# Side-chain changes in a minibinder against a ParE-like toxin

The target is a bacterial protein containing a ParE-like toxin domain, and the sequence used here may cover just one domain of it. The site combines a largely hydrophobic stretch of β-sheet with neighboring helices, and charged side chains lie around its rim.

Target sequence: MKSRTVSPFWELFEELPSKIQVLASKAYRLWRVNPASKGLRFKRVCDSEPIYSVRIGREYRALGLLEGDTIYWYFIGNHDDYERELKKL

The starting design is a helical minibinder of 94 residues: MSAQELLKAYMRVVPDKDASWNEKGILFIRLLEVAEKAPEETGRRVREVIEKAHAIAVALRAKGADEEKIREVAREFEKSEEFRELYRALEKLQ

The binder's second helix lies across target L65, Y72, Y74 and F75 on the strands. It also reaches the target helices carrying P8, E11 and L12 in one place and E85 in another. The binder's third helix meets target S7, P8 and E11.

All structures here are computed rather than measured, as is every verdict on whether a change strengthens binding, weakens it or leaves it alone. Each mutant is made from, and compared with, the best design so far, called the baseline. Changes are always in the binder.

## 1. W21→L

W21, in helix 2, rests against target P8, E11, L12, F75 and E85, and its backbone hydrogen-bonds to E85. Replacing it with leucine is expected to reduce affinity. Leucine keeps the other contacts but loses P8 and E11, probably because it is too small to span the surface the indole covers. Binder N22 gains some packing against target E85, but the starting design remains the baseline.

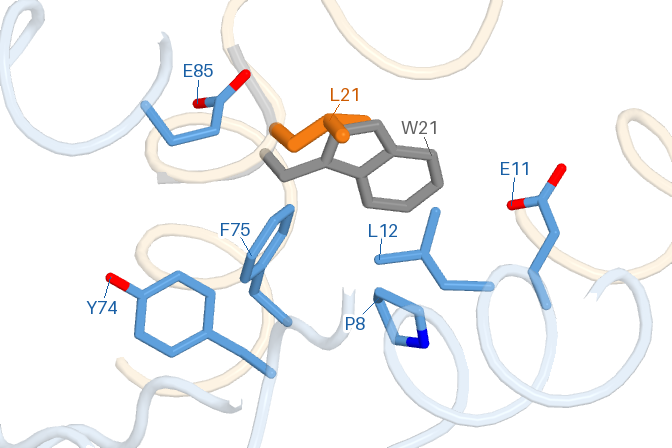
W21→L, with the old side chain in gray, the new one in orange and target residues, including P8, E11, L12 and F75, in blue. Here and below, any dashes link polar atoms that lie close in one sampled model; the description keeps to bonds found in a majority of the models.

## 2. H54→F

In helix 3, H54 hydrogen-bonds to the backbone of target S7 and touches S7, P8 and E11. Phenylalanine here is predicted to destabilize the complex severely, and the change is dropped. No reliable binding mode emerges, so any explanation is tentative. A phenyl ring cannot make the hydrogen bond, and its extra bulk may not fit these surroundings.

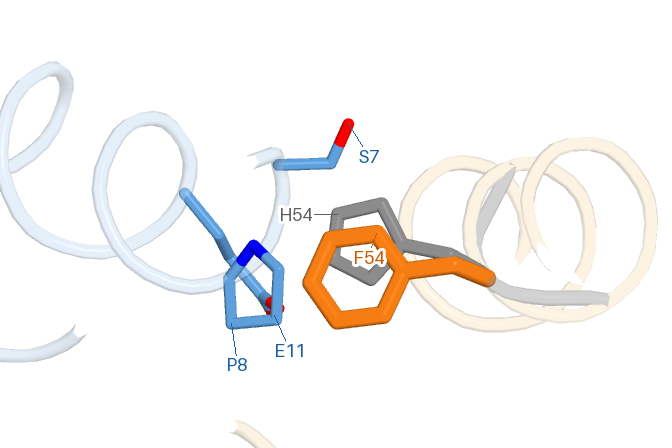
H54→F overlaid on the baseline pose, beside target S7, P8 and E11.

## 3. N22→H

The amide of N22, in helix 2, hydrogen-bonds to target Y74 and E85, and the residue also lies against Y74 and L89. Histidine is computed to be unfavorable. Its backbone still bonds to E85 and it still touches L89, but the side-chain hydrogen bonds are gone. The imidazole probably cannot put a donor and an acceptor where the amide does. A salt bridge appearing between binder E36 and target R4 does not make up the difference.

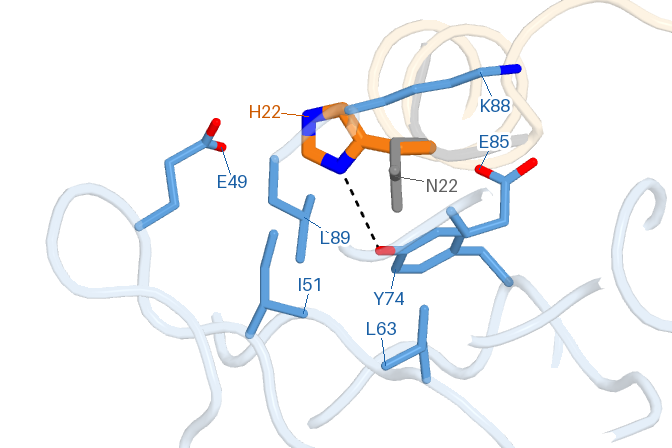
N22→H among target residues including Y74, E85, K88 and L89.

## 4. V58→A

V58 sits one turn along helix 3 from binder H54 and contacts target E11. Trimming it to alanine is expected to enhance affinity, and this mutant becomes the baseline. Alanine still touches E11, so the contacts do not explain the gain. It favors a helix more than β-branched valine does, and it may also ease local crowding.

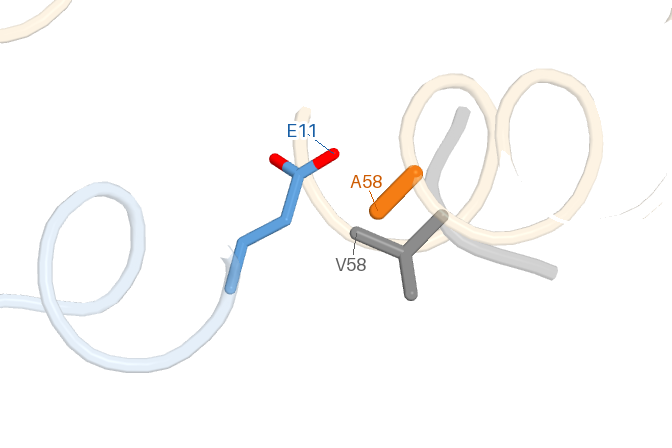
V58→A next to target E11.

## 5. E36→I

In the new baseline, E36 of helix 2 forms a salt bridge with target R4. The isoleucine mutant is computed to be strongly unfavorable, and it cannot be placed on the target with any certainty. A likely reason is that a branched hydrocarbon offers nothing to the arginine's positive charge.

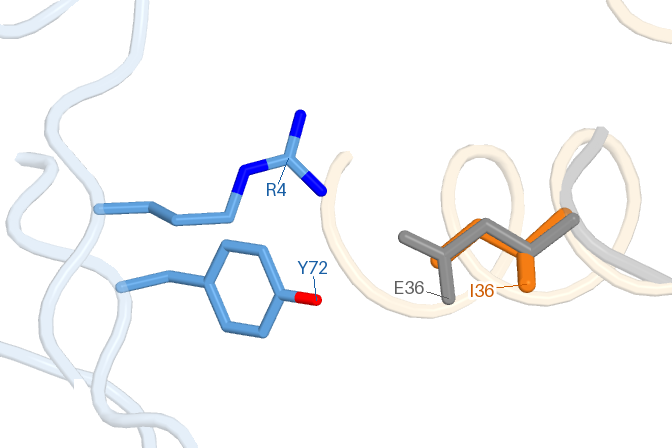
E36→I superimposed on the baseline pose, with target R4 and Y72.

## 6. I29→F

I29, in the middle of helix 2, nestles among target V6, L65, Y72 and Y74. Phenylalanine is expected to reduce affinity sharply. The resulting complex is too uncertain to read contacts from. The patch is hydrophobic, but a long, rigid ring may need more room than there is between helix and sheet.

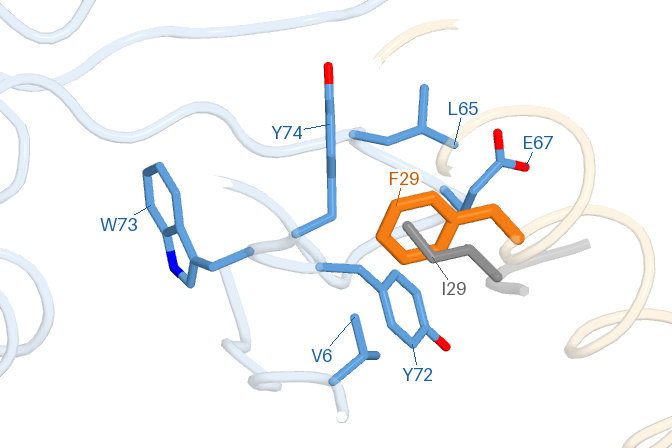
I29→F laid onto the baseline pose, with target residues including V6, L65, Y72 and Y74.

## 7. I29→V

Valine takes one carbon from the same isoleucine, which touches target V6, L65, Y72 and Y74. This is predicted to destabilize the complex. V29 still meets V6, L65 and Y72 but no longer reaches Y74, which suggests that the extra carbon of isoleucine fills useful space.

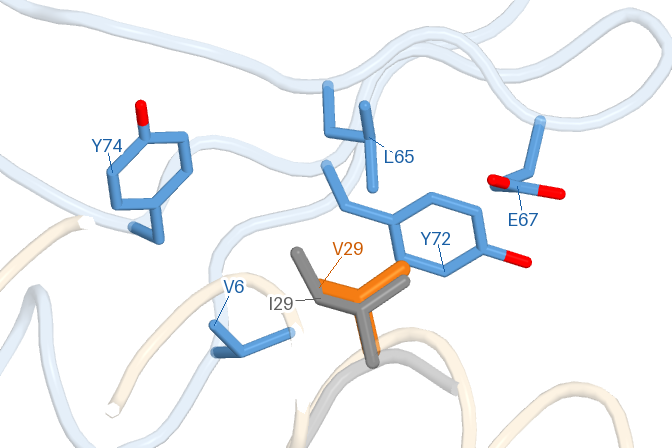
V29 from the I29→V change, facing target V6, L65, E67, Y72 and Y74.

## 8. W21→L

Leucine again replaces the tryptophan that covers target P8, E11, L12, F75 and E85, now in a binder carrying A58. The change is computed to be highly unfavorable, and this time no dependable arrangement of the two proteins is found. The direction agrees with mutant 1 and again points to lost packing, though it is unclear why the penalty is larger here.

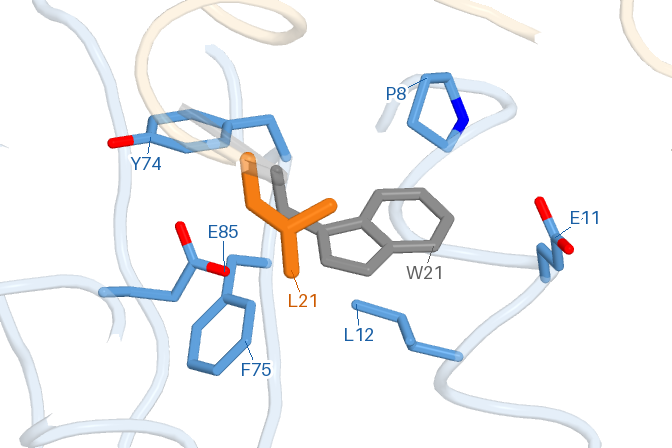
W21→L placed on the baseline pose, near target P8, E11, L12, Y74, F75 and E85.

## 9. F28→L

F28, in helix 2, lies over target V6, S7 and P8. With leucine in its place, affinity is expected to fall steeply. The model gives no trustworthy contacts for this mutant. Aromatic faces pack well against proline rings and stretches of backbone, and leucine, although hydrophobic, probably cannot supply that flat surface.

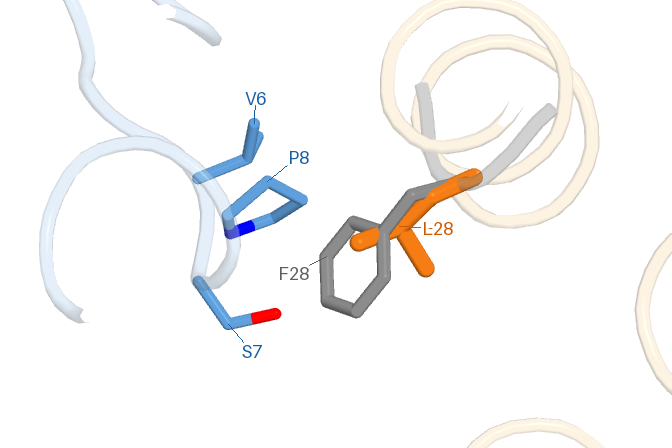
F28→L alongside target V6, S7 and P8.

## 10. W21→Y

Tyrosine puts a different polar aromatic where W21 meets target P8, E11, L12, F75 and E85. It is predicted to destabilize the complex greatly. Y21 still touches P8, L12 and F75, keeps the backbone bond to E85 and adds a hydrogen bond to E11, but it stops packing against the two glutamates. The new bond is apparently a poor exchange for the breadth of the indole.

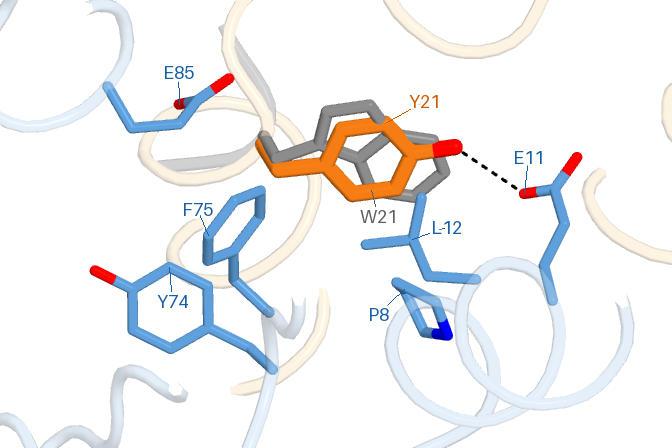
W21→Y surrounded by target P8, E11, L12, Y74, F75 and E85.

## 11. E36→V

Binder E36, the salt-bridge partner of target R4, becomes valine. A large reduction in affinity is expected, and the binder's position is left unresolved. Like isoleucine, valine removes the charge and puts a β-branched residue into a helix. Either could contribute, and these two mutants cannot separate the effects.

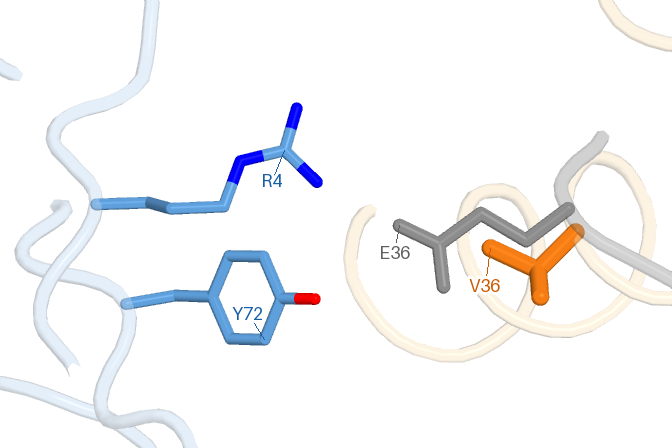
E36→V overlaid on the baseline pose, near target R4 and Y72.

## 12. S20→Y

S20 lies in the loop just before helix 2, against target K88. Tyrosine is computed to be very unfavorable and yields no convincing complex. The large ring may collide with the target helix. Serine also often caps the start of a helix, so the binder's own structure could suffer.

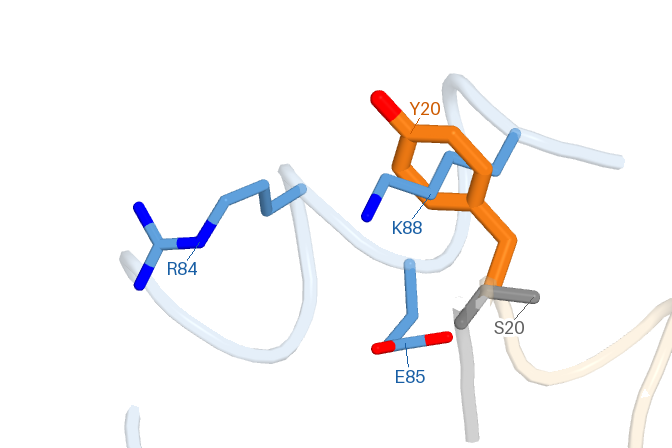
S20→Y set on the baseline pose, beside target R84, E85 and K88.

## 13. I29→W

Tryptophan takes the place of I29 amid target V6, L65, Y72 and Y74. The prediction is a severely destabilized complex with no well-defined geometry. Together with the phenylalanine and valine mutants, this suggests a closely fitted space that aromatic rings overfill and valine underfills.

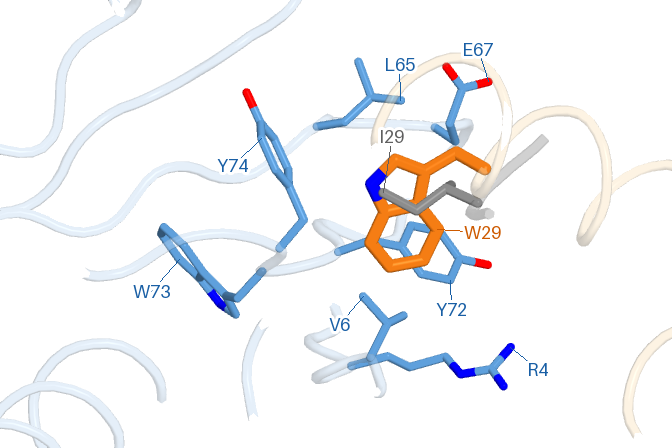
I29→W superimposed on the baseline pose, with target residues including V6, L65, Y72 and Y74.

## 14. V13→I

V13 belongs to helix 1 and makes no persistent contact with the target. Lengthening it to isoleucine is expected to reduce affinity drastically, and the binder finds no reliable placement. Interface contacts cannot account for this. The added carbon might disturb how the binder's helices fit together.

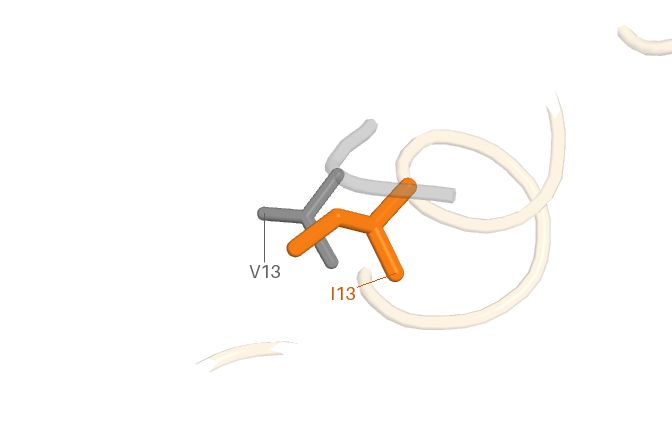
V13→I, with no target residue near enough to be drawn.

## 15. W21→F

Phenylalanine replaces the indole of W21, which contacts target P8, E11, L12, F75 and E85. This is computed to be strongly unfavorable, leaving the bound structure uncertain. Leucine, tyrosine and phenylalanine have all fallen short, so the position seems to need tryptophan's size and shape beyond simple hydrophobic or aromatic character.

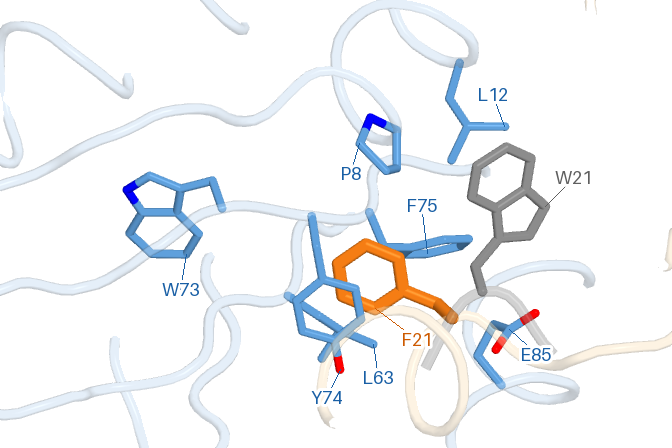
W21→F laid onto the baseline pose, with target residues including P8, L12, F75 and E85.

## 16. N22→F

N22, which hydrogen-bonds to target Y74 and E85 and touches L89, becomes phenylalanine. The change is predicted to destabilize the complex profoundly, and no new contacts can be assigned with confidence. As with histidine, the probable cause is a ring displacing a compact, well-aligned amide, and this ring has no polar atoms at all.

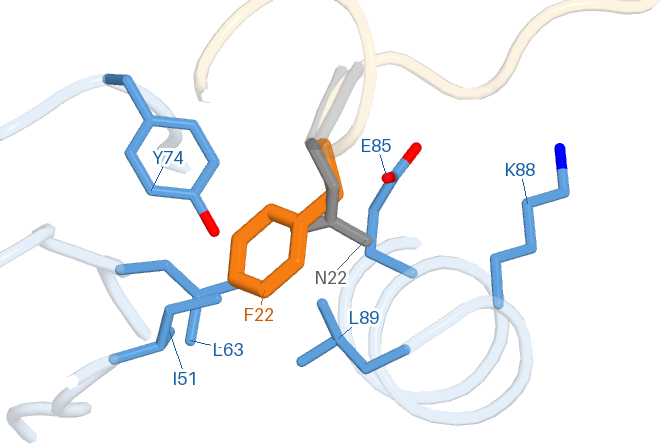
N22→F placed on the baseline pose, among target I51, L63, Y74, E85, K88 and L89.

## 17. H54→N

Asparagine replaces H54, which bonds to the backbone of target S7 and leans on S7, P8 and E11. Affinity is expected to be much reduced. N54 hydrogen-bonds to E11 but gives up the S7 bond and the packing. The neighborhood also rearranges: binder K24 gains a salt bridge to target E11, while binder R61 loses its own and binder A58 no longer touches that glutamate. A small polar group seems unable to stand in for a ring here.

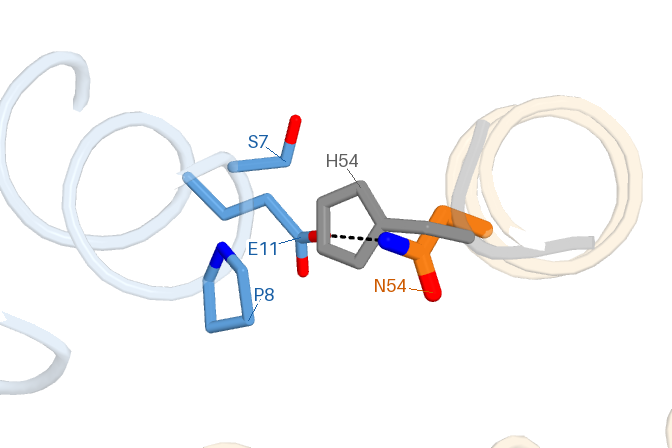
H54→N with target S7, P8 and E11.

## 18. H54→F

Phenylalanine is now tried at position 54 in the binder carrying A58, replacing the histidine that touches target S7, P8 and E11 and bonds to the S7 backbone. It is predicted to stabilize the complex, and the baseline now holds both V58→A and H54→F.

F54 rests against target P8 and E11, with no bond to S7. Meanwhile binder W21 gains hydrogen bonds to the backbone of target P8 and Y74, along with packing against Y74, which suggests that it seats better.

The same change was computed to be very unfavorable in mutant 2, and the two mutants differ only at position 58. Since 54 and 58 are a helical turn apart, alanine plausibly leaves room for the phenyl ring where valine does not.

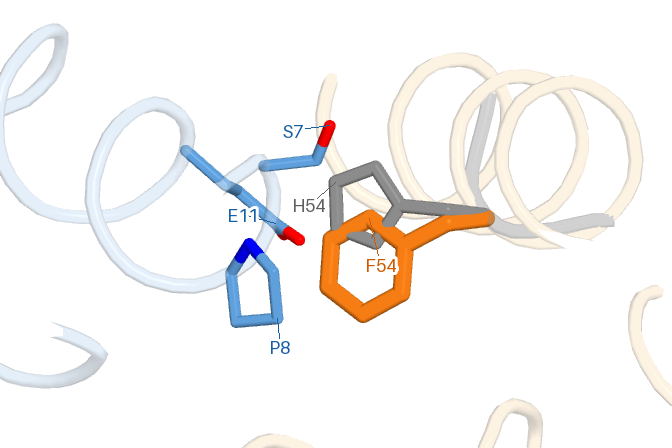
H54→F beside target S7, P8 and E11.

## 19. E33→R

E33, in helix 2, hydrogen-bonds to target Y72 in the baseline, and in the starting design it lies near target E67. Reversing its charge with arginine is expected to enhance affinity, and the change is kept. R33 retains the hydrogen bond and lies against both E67 and Y72. Binder E36 gains a hydrogen bond to target Y72, while binder A58 loses contact with target E11. A positive charge probably suits this acidic edge better, and the long side chain adds packing.

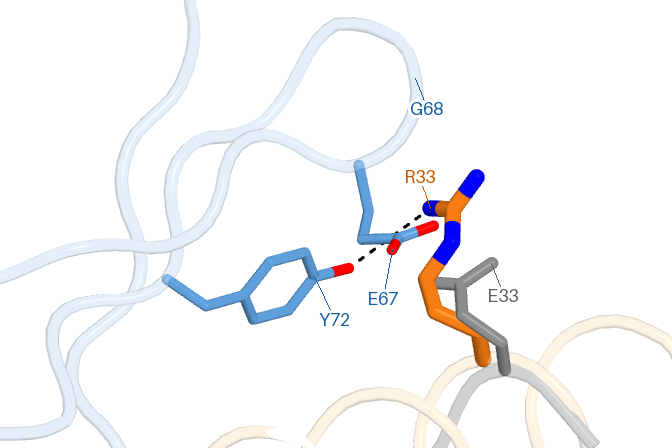
E33→R near target E67, G68 and Y72.

## The final design

The best design combines V58→A, H54→F and E33→R, and it is predicted to form a far more stable complex than the starting design.

Final sequence: MSAQELLKAYMRVVPDKDASWNEKGILFIRLLRVAEKAPEETGRRVREVIEKAFAIAAALRAKGADEEKIREVAREFEKSEEFRELYRALEKLQ

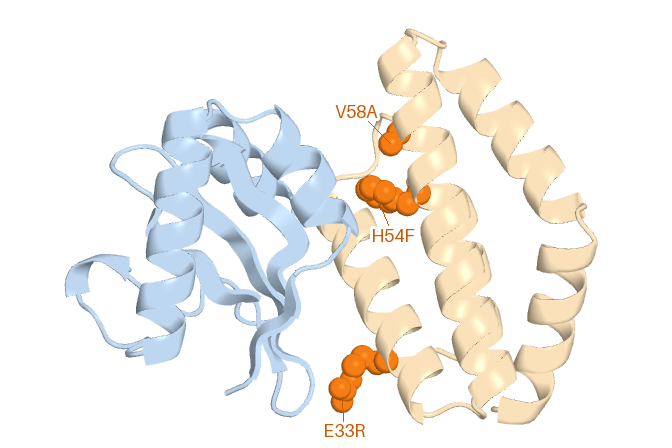
The whole final complex, with the target in pale blue, the binder in pale orange and the side chains that differ from the start as orange spheres.

## What this target wants from a binder

The predictions favor an interface carried by helix 2, with closely fitted side chains at its center. Position 21 prefers tryptophan, broad enough to span target P8, E11, L12, F75 and E85. Position 22 prefers asparagine, whose amide bonds to target Y74 and E85. Phenylalanine at 28 covers target V6 through P8, and isoleucine at 29 fits among target V6, L65, Y72 and Y74.

Around the rim, the models favor complementary charge: glutamate at 36 opposite target R4, and arginine at 33 beside target E67 and Y72. In the final complex, binder R30 also pairs with target E49 and E67, binder I26 touches target L65, and binder E51 bonds to target S7, though none of these was varied. On helix 3, the preferred arrangement is phenylalanine at 54 against target P8 and E11, together with alanine at 58.

The predictions argue against shrinking binder positions 21, 28 or 29, putting rings at 20, 22 or 29, or exchanging E36 for a branched hydrophobic residue. They also disfavor asparagine at 54, and phenylalanine there while 58 is still valine. Even V13, away from the interface, is computed to be better left as valine than enlarged to isoleucine, so a side chain appears to need a good fit with its binder neighbors as well as with the target.